# Fitting a nanobody to a Moraxellaceae pilus assembly protein

How does a nanobody grip a surface that mixes greasy side chains with polar backbone? This site on a pilus assembly protein from Moraxellaceae presented aromatic rings, including Phe27 and Trp68, among loops and strands offering hydrogen bonds. Covering the rings without leaving nearby polar groups unpaired was the chemical problem.

Target sequence: MQPPRPGGIINFPIREISNLQSCYMPFVLGGGLFIPSNRPVVLGDDVFVVTSLPESSERIPLTGKVIWISHRASGTRPAGFAIQLLGEEGIKFKNAAEKLLVGKLSSANPTFTL

Starting nanobody: QVQLVESGGGLVQAGGSLRLSCGASGTISDFPFVGWYRQASGKQRELVASITDFGVANYADSVKGRFTISRDNAKNTVYLQMNSLKPEDTAVYYCKANEGPGAWSDYYWGQGTQVTVSS

Structure prediction before any mutation:
Amino acid sequence: MQPPRPGGIINFPIREISNLQSCYMPFVLGGGLFIPSNRPVVLGDDVFVVTSLPESSERIPLTGKVIWISHRASGTRPAGFAIQLLGEEGIKFKNAAEKLLVGKLSSANPTFTL
Amino acid sequence: QVQLVESGGGLVQAGGSLRLSCGASGTISDFPFVGWYRQASGKQRELVASITDFGVANYADSVKGRFTISRDNAKNTVYLQMNSLKPEDTAVYYCKANEGPGAWSDYYWGQGTQVTVSS
Repeated sequence: MQPPRPGGIINFPIREISNLQSCYMPFVLGGGLFIPSNRPVVLGDDVFVVTSLPESSERIPLTGKVIWISHRASGTRPAGFAIQLLGEEGIKFKNAAEKLLVGKLSSANPTFTL
Repeated sequence: QVQLVESGGGLVQAGGSLRLSCGASGTISDFPFVGWYRQASGKQRELVASITDFGVANYADSVKGRFTISRDNAKNTVYLQMNSLKPEDTAVYYCKANEGPGAWSDYYWGQGTQVTVSS
């Protein structure tokens, strides 16, 4: 097993549905995740994230590829970077995250589409 | 307030090409995430291609190698070049722009443009 890429392992537990809404990106193919961070990254970097979803203690290992960087906080926009989720664990996370978000949002807006 | 307008749809024979354009009334470069979606009759809308303001593009497996998304900030436009079209590509194509990461960001949809691929 090769060591993690630059940036090491990122811990990013998602404790509340509102936090999931703030960081999950359904408009990224395969699902995306925005990680608020001052960690230096470069587009195309592979990063390794250990996360969790609301209402679960299960730790979820994810690999992602950096597709977008916010260099500094600006008003309501936090500094950080976005990753495209990869592999089987990425697919499982995407499905679970979208079930949580659609279930919550569909009851309030039946025509809602991620 | 931003409005997105798609154009370039139409009827084309299988194997043909079309180029869709998504123009914005505001500045498209202000939107870090732009995607093309399609909705075939009786199906749910699906994301087929996306591009970031860094130019990082991604494609659904069903269109890889045939479709190319690009953005031209000088022309305030995002394009979808569709080559080697198949009847199963028939759908209404929509562009969507997101102002930032996560679900709390504002987003805008275009009105859609019909693409019909005949066999």

Residues are numbered sequentially along each chain, not by an antibody scheme, and every replacement is in the nanobody. All structures and binding outcomes were computed from modelled interfaces rather than measured. The starting design served as the current lead until a variant outranked it.

## P101D+G102L

In CDR3, Pro101 lay against the target's Met25, Phe34 and Trp68, while Gly102 only skimmed the stretch from Gln21 to Phe27. Predicted affinity decreased sharply. No reliable binding pose emerged, perhaps because aspartate brought a charge into a hydrophobic pocket.

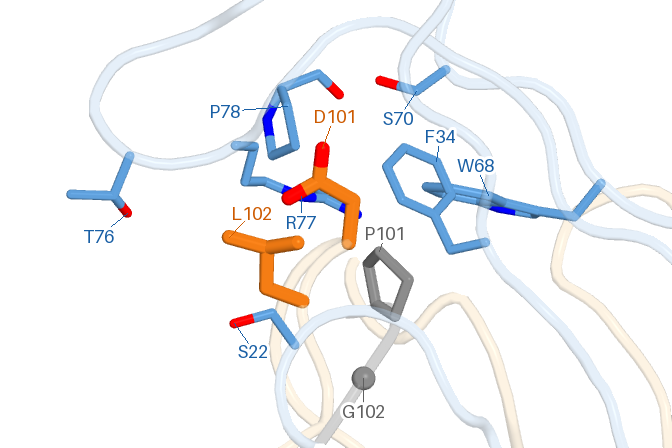
P101D+G102L laid onto the earlier pose near target Phe34 and Trp68, with old side chains gray, new ones orange and target residues blue. Throughout, dashed lines are the polar contacts of just the one model drawn; the description keeps to bonds found in a majority of the models.

## P32D+K96Y

Pro32 in CDR1 rested on the target's Trp68, and Lys96 had no steady partner. This variant was a much poorer predicted binder. Asp32 formed a salt bridge with target Arg77 and Tyr96 reached target Phe27, but the nanobody's Thr52 lost its hold on target Ile67 and Trp68. The new contacts apparently could not repay that loss.

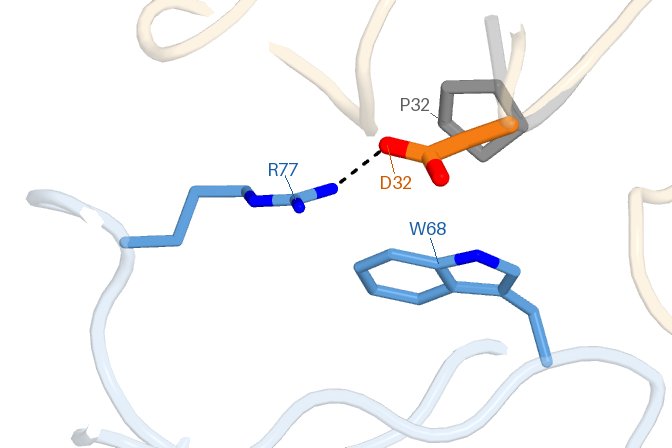
P32D beside target Trp68 and Arg77.

## F33Y+Y59R

Phe33 in CDR1 nestled among the target's Met25, Phe27 and Trp68; Tyr59 in CDR2 grazed target Leu29. Predicted affinity fell steeply, and the modelled complex was uncertain. Tyrosine's hydroxyl may have lacked a partner in that greasy cluster, though Arg59 could also have contributed.

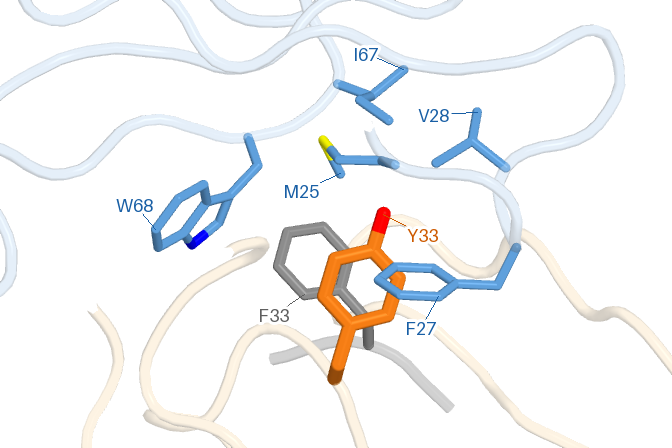
F33Y among target Met25, Phe27 and Trp68.

## Y59L+G102H

Both Tyr59 and Gly102 touched the target only lightly. Predicted affinity was essentially unchanged, so the current lead stayed. His102 hydrogen-bonded to the backbone of target Ser22 and contacted target Phe34, while Leu59 remained marginal. There was evidently room at 102, but the added contacts brought this pair no net gain.

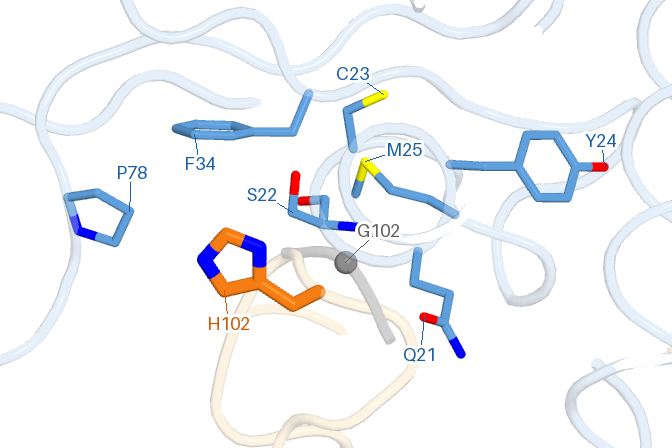
G102H near target Ser22 and Phe34.

## F33Y+E99D

Tyrosine again replaced Phe33 amid the target's Met25, Phe27 and Trp68, this time alongside a shortening of Glu99, which brushed target Arg77. The result was a far poorer predicted binder with no dependable pose. Two such outcomes cast suspicion on the hydroxyl, although F33Y was never tested alone.

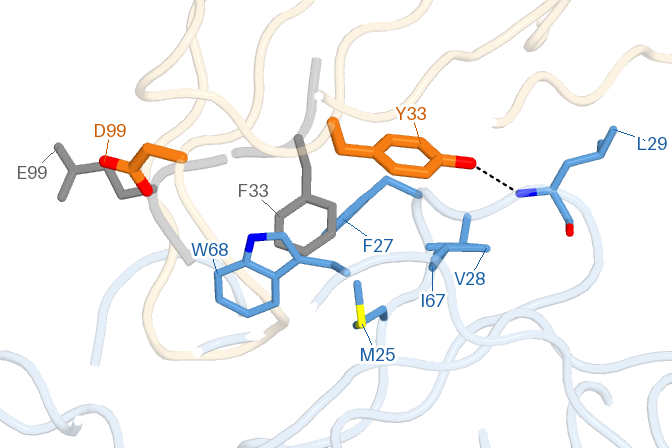
F33Y+E99D, with target Met25, Phe27 and Trp68.

## T52N+W104G

Thr52 in CDR2 hydrogen-bonded to the target's Ile67 backbone and contacted Ile67 and Trp68. Trp104 in CDR3 leaned on target Gln21. Predicted affinity increased, and this variant became the current lead.

Asn52 kept the hydrogen bond and the Trp68 contact. Gly104 paired backbone to backbone with Gln21, and the nanobody's Ser50 gained a hydrogen bond to the target's Phe27 backbone. Shedding the bulky indole may have let CDR3 settle closer, but the two replacements could not be credited separately.

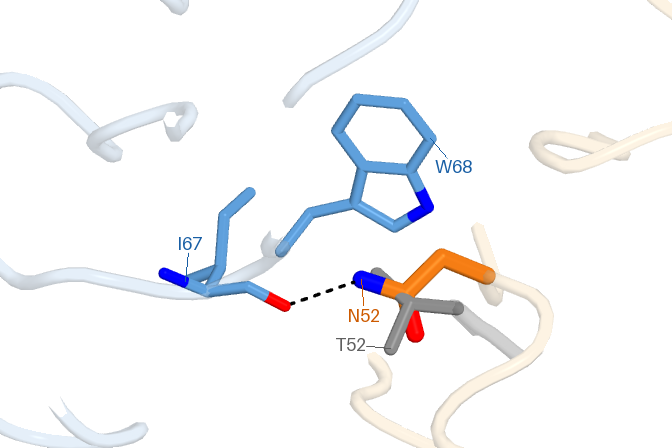
T52N beside target Ile67 and Trp68.

## Y59R+P101L

In the new lead, Tyr59 still skimmed target Leu29, and Pro101 sat against target Phe34 and Trp68. A large decrease in predicted affinity followed, with no convincing pose. Leucine is hydrophobic, so proline's compact shape or backbone restraint may have mattered, though Arg59 had now appeared in two poor variants.

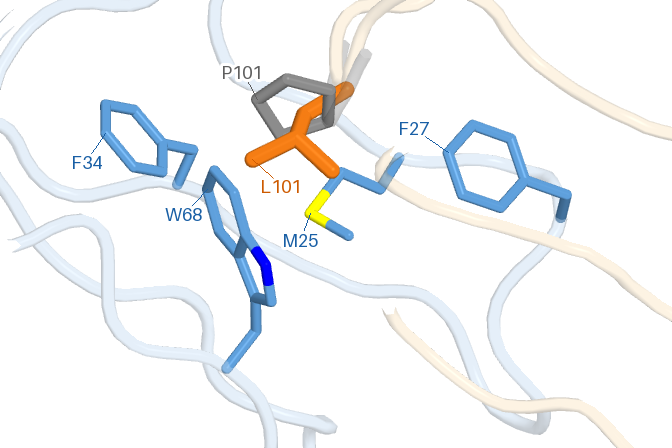
P101L near target Phe34 and Trp68.

## G102A+A103V

Gly102 hovered near the target's Gln21 to Tyr24, while Ala103 made backbone hydrogen bonds with Gln21 and Tyr24 and touched target Pro26. The variant was a much poorer predicted binder and could not be placed reliably. Since histidine had fitted at 102, the likelier cause was branched valine disturbing the backbone pairing.

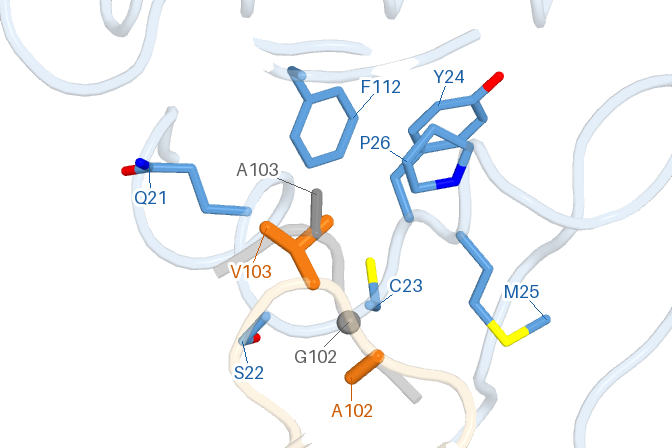
G102A+A103V alongside target Gln21 to Pro26.

## F33W+N52R

Phe33 contacted the target's Met25, Phe27 and Trp68, and Asn52 linked to its Ile67 backbone beside Trp68. Predicted affinity dropped heavily, leaving no trustworthy pose. Both replacements added bulk at the heart of the interface, where either could have caused crowding.

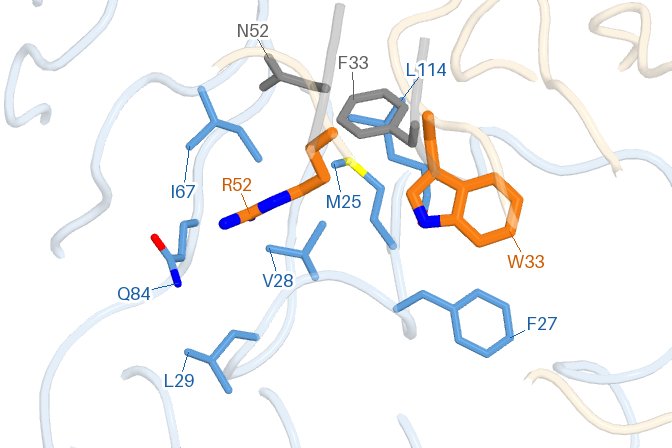
F33W+N52R, with target Met25, Phe27 and Ile67.

## P32F+G100A

Pro32 touched target Trp68, and Gly100 lay loosely near target Phe27 and Arg77. This pair made a far poorer predicted binder. The nanobody adopted a different pose, with Phe32 against the target's Phe12, Asn19 and Pro36, suggesting that the original arrangement could not accommodate the changes.

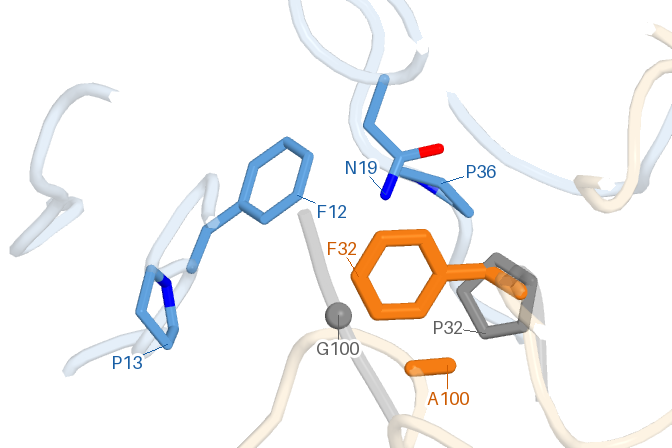
P32F+G100A near target Phe12, Asn19 and Pro36, with the earlier binder laid onto the variant's pose.

## K96V+P101F

Lys96 grazed the target's Thr113 and Leu114, while Pro101 occupied the spot by target Phe34 and Trp68. Predicted affinity decreased greatly, and the pose was unresolved. Charged, aliphatic and aromatic substitutes for Pro101 had all fared badly, hinting at a need for proline itself, although each came with another replacement.

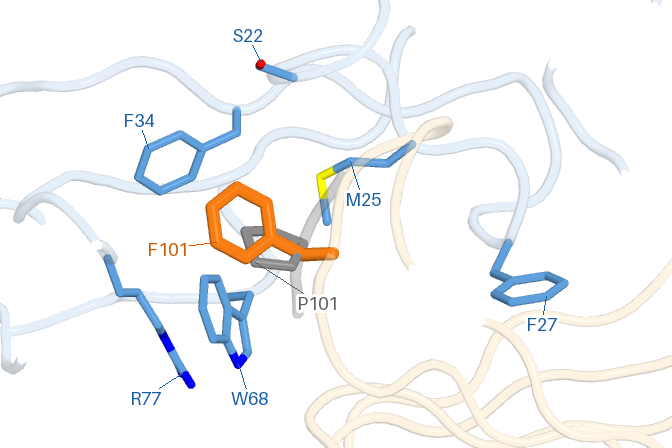
P101F among target Met25, Phe34 and Trp68.

## D53F+G104S

Asp53 hydrogen-bonded to target Trp68, and Gly104 to the backbone of target Gln21. The variant was a much poorer predicted binder, without a credible pose. Phenylalanine's side chain cannot replace aspartate's hydrogen bond, and serine may have restricted the CDR3 backbone.

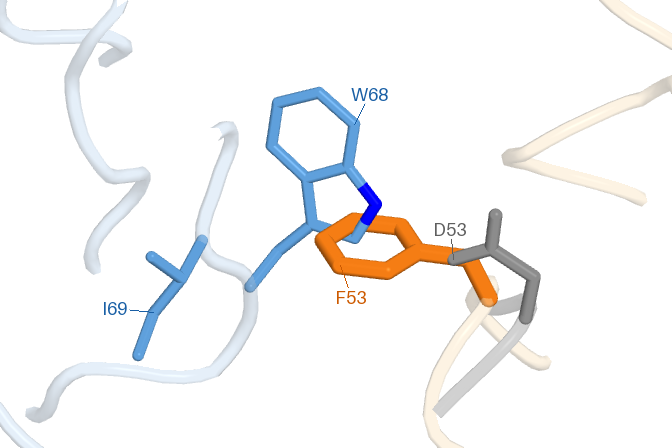
D53F near target Trp68 and Ile69, with the variant laid onto the earlier pose.

## F54Q+N98H

Phe54 in CDR2 covered the target's Leu43, Trp68 and Ile69, while Asn98 in CDR3 met target Phe27. This variant was a better predicted binder and took over as the current lead.

Gln54 gave up Leu43 but stayed against Trp68 and hydrogen-bonded to the Ile69 backbone. His98 kept the Phe27 contact, and the nanobody's Pro101 gained one with target Arg77. An amide may suit this strand better than a phenyl ring, though histidine's ring beside Phe27 could equally have helped.

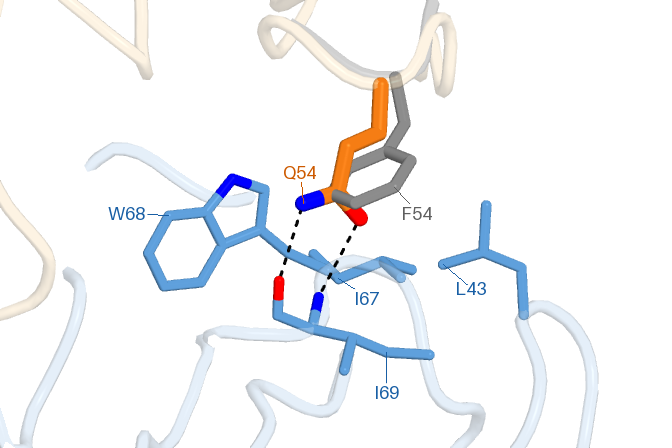
F54Q beside target Leu43, Trp68 and Ile69.

## S50F+N52L

Ser50 now only brushed the target's Phe27 and Leu29, while Asn52 held the Ile67 backbone. Predicted affinity declined sharply. Phe50 contacted target Val28 and Leu29, and Leu52 lay on target Ile67 and Trp68, but the hydrogen bond vanished, as did Pro101's contact with target Arg77. Extra hydrophobic contact seemed a poor substitute for the polar anchor.

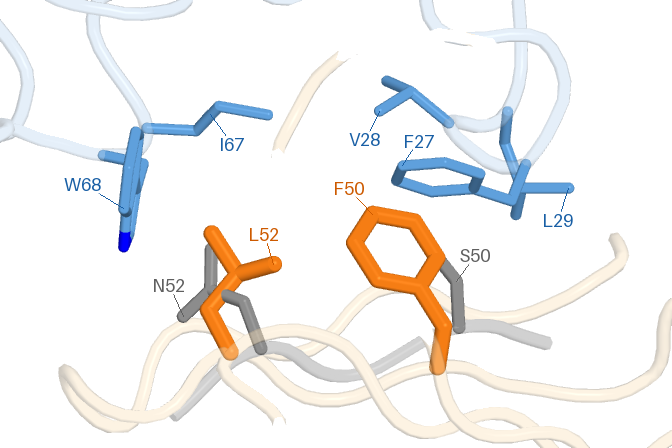
S50F+N52L near target Val28, Leu29, Ile67 and Trp68.

## G100E+S105A

Gly100 skimmed target Phe27 and Arg77, and Ser105 had no consistent partner. The pair gave a poorer predicted binder. Glu100 formed no salt bridge with Arg77, Ala105 remained unengaged, and Pro101 lost its contact with that arginine. Replacing glycine may have shifted the loop.

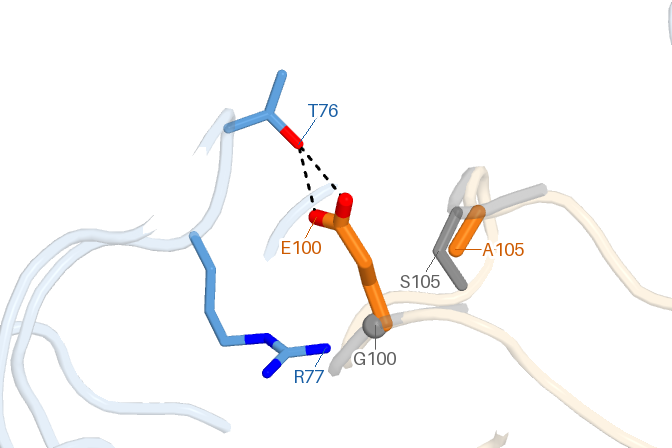
G100E+S105A, with target Thr76 and Arg77.

## N52T+Q54D

Asn52 and Gln54 both touched target Trp68, bonding to the backbones of target Ile67 and Ile69 respectively. Predicted affinity decreased drastically, and no clear pose was found. Threonine had made the Ile67 bond in the starting design, which pointed toward Asp54: it is shorter than glutamine, charged, and cannot donate a side-chain hydrogen bond.

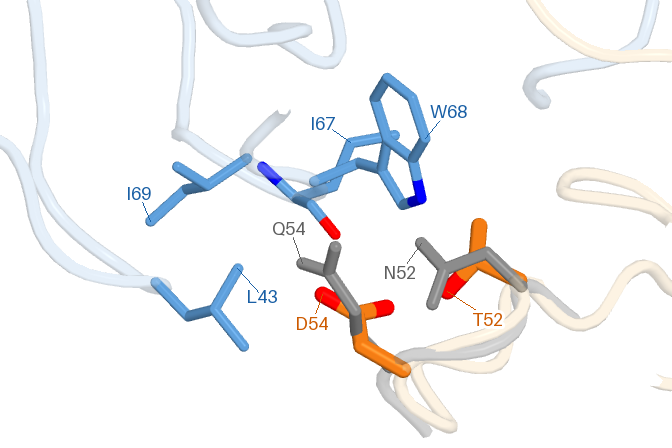
N52T+Q54D laid onto the earlier pose near target Ile67, Trp68 and Ile69.

## Q54G+V56R

Gln54 engaged the target's Trp68 and Ile69, and Val56 rested on its Ile67. The variant was a far poorer predicted binder. Arg56 still touched Ile67, but Gly54 made no lasting contact. Asp53 gained a salt bridge with target Arg77, while Pro101 traded target Met25 and Arg77 for Pro78. Losing glutamine's grip plausibly loosened the interface.

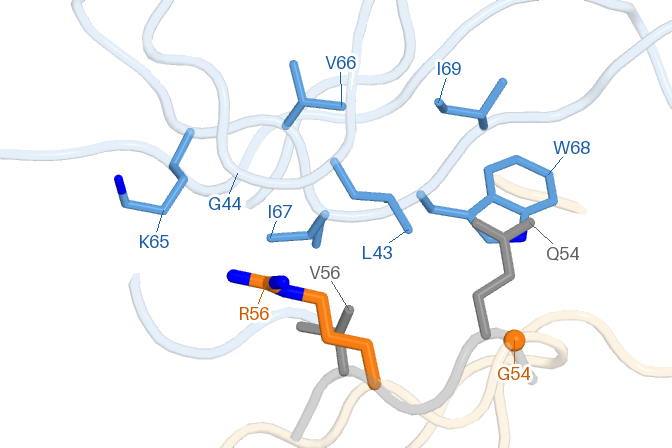
Q54G+V56R near target Ile67, Trp68 and Ile69.

## T52N+F54Q+N98H+W104G

The best design carried these four replacements. It was a far better predicted binder than the start, with a confidently modelled interface.

Final nanobody: QVQLVESGGGLVQAGGSLRLSCGASGTISDFPFVGWYRQASGKQRELVASINDQGVANYADSVKGRFTISRDNAKNTVYLQMNSLKPEDTAVYYCKAHEGPGAGSDYYWGQGTQVTVSS

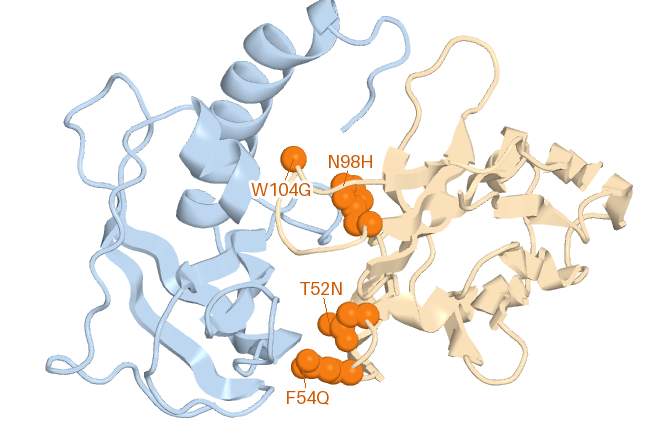
The final complex, with the target pale blue, the nanobody pale orange and side chains differing from the start as orange spheres.

## What the target wants

The predictions favored a close fit around the target's Met25, Phe27, Phe34 and Trp68, supplied by the nanobody's Phe33 and compact prolines at 32 and 101. Leu47, Val56 and His98 extended that cover to target Leu29, Ile67 and more of Phe27.

Around this core, they favored hydrogen bonds: neutral amides at 52 and 54 for the target's Ile67 and Ile69 backbones, Asp53 for its Trp68, and Asn58 for its Gln84. Small residues at 103 and 104 accompanied backbone pairing with target Gln21 and Tyr24.

Because replacements came in pairs, individual preferences remain inferences. Still, the predictions argued against enlarging Phe33, replacing either proline, or trading CDR2's hydrogen bonds for hydrophobic bulk. Salt bridges to target Arg77 never rescued a variant that lost contacts in the core.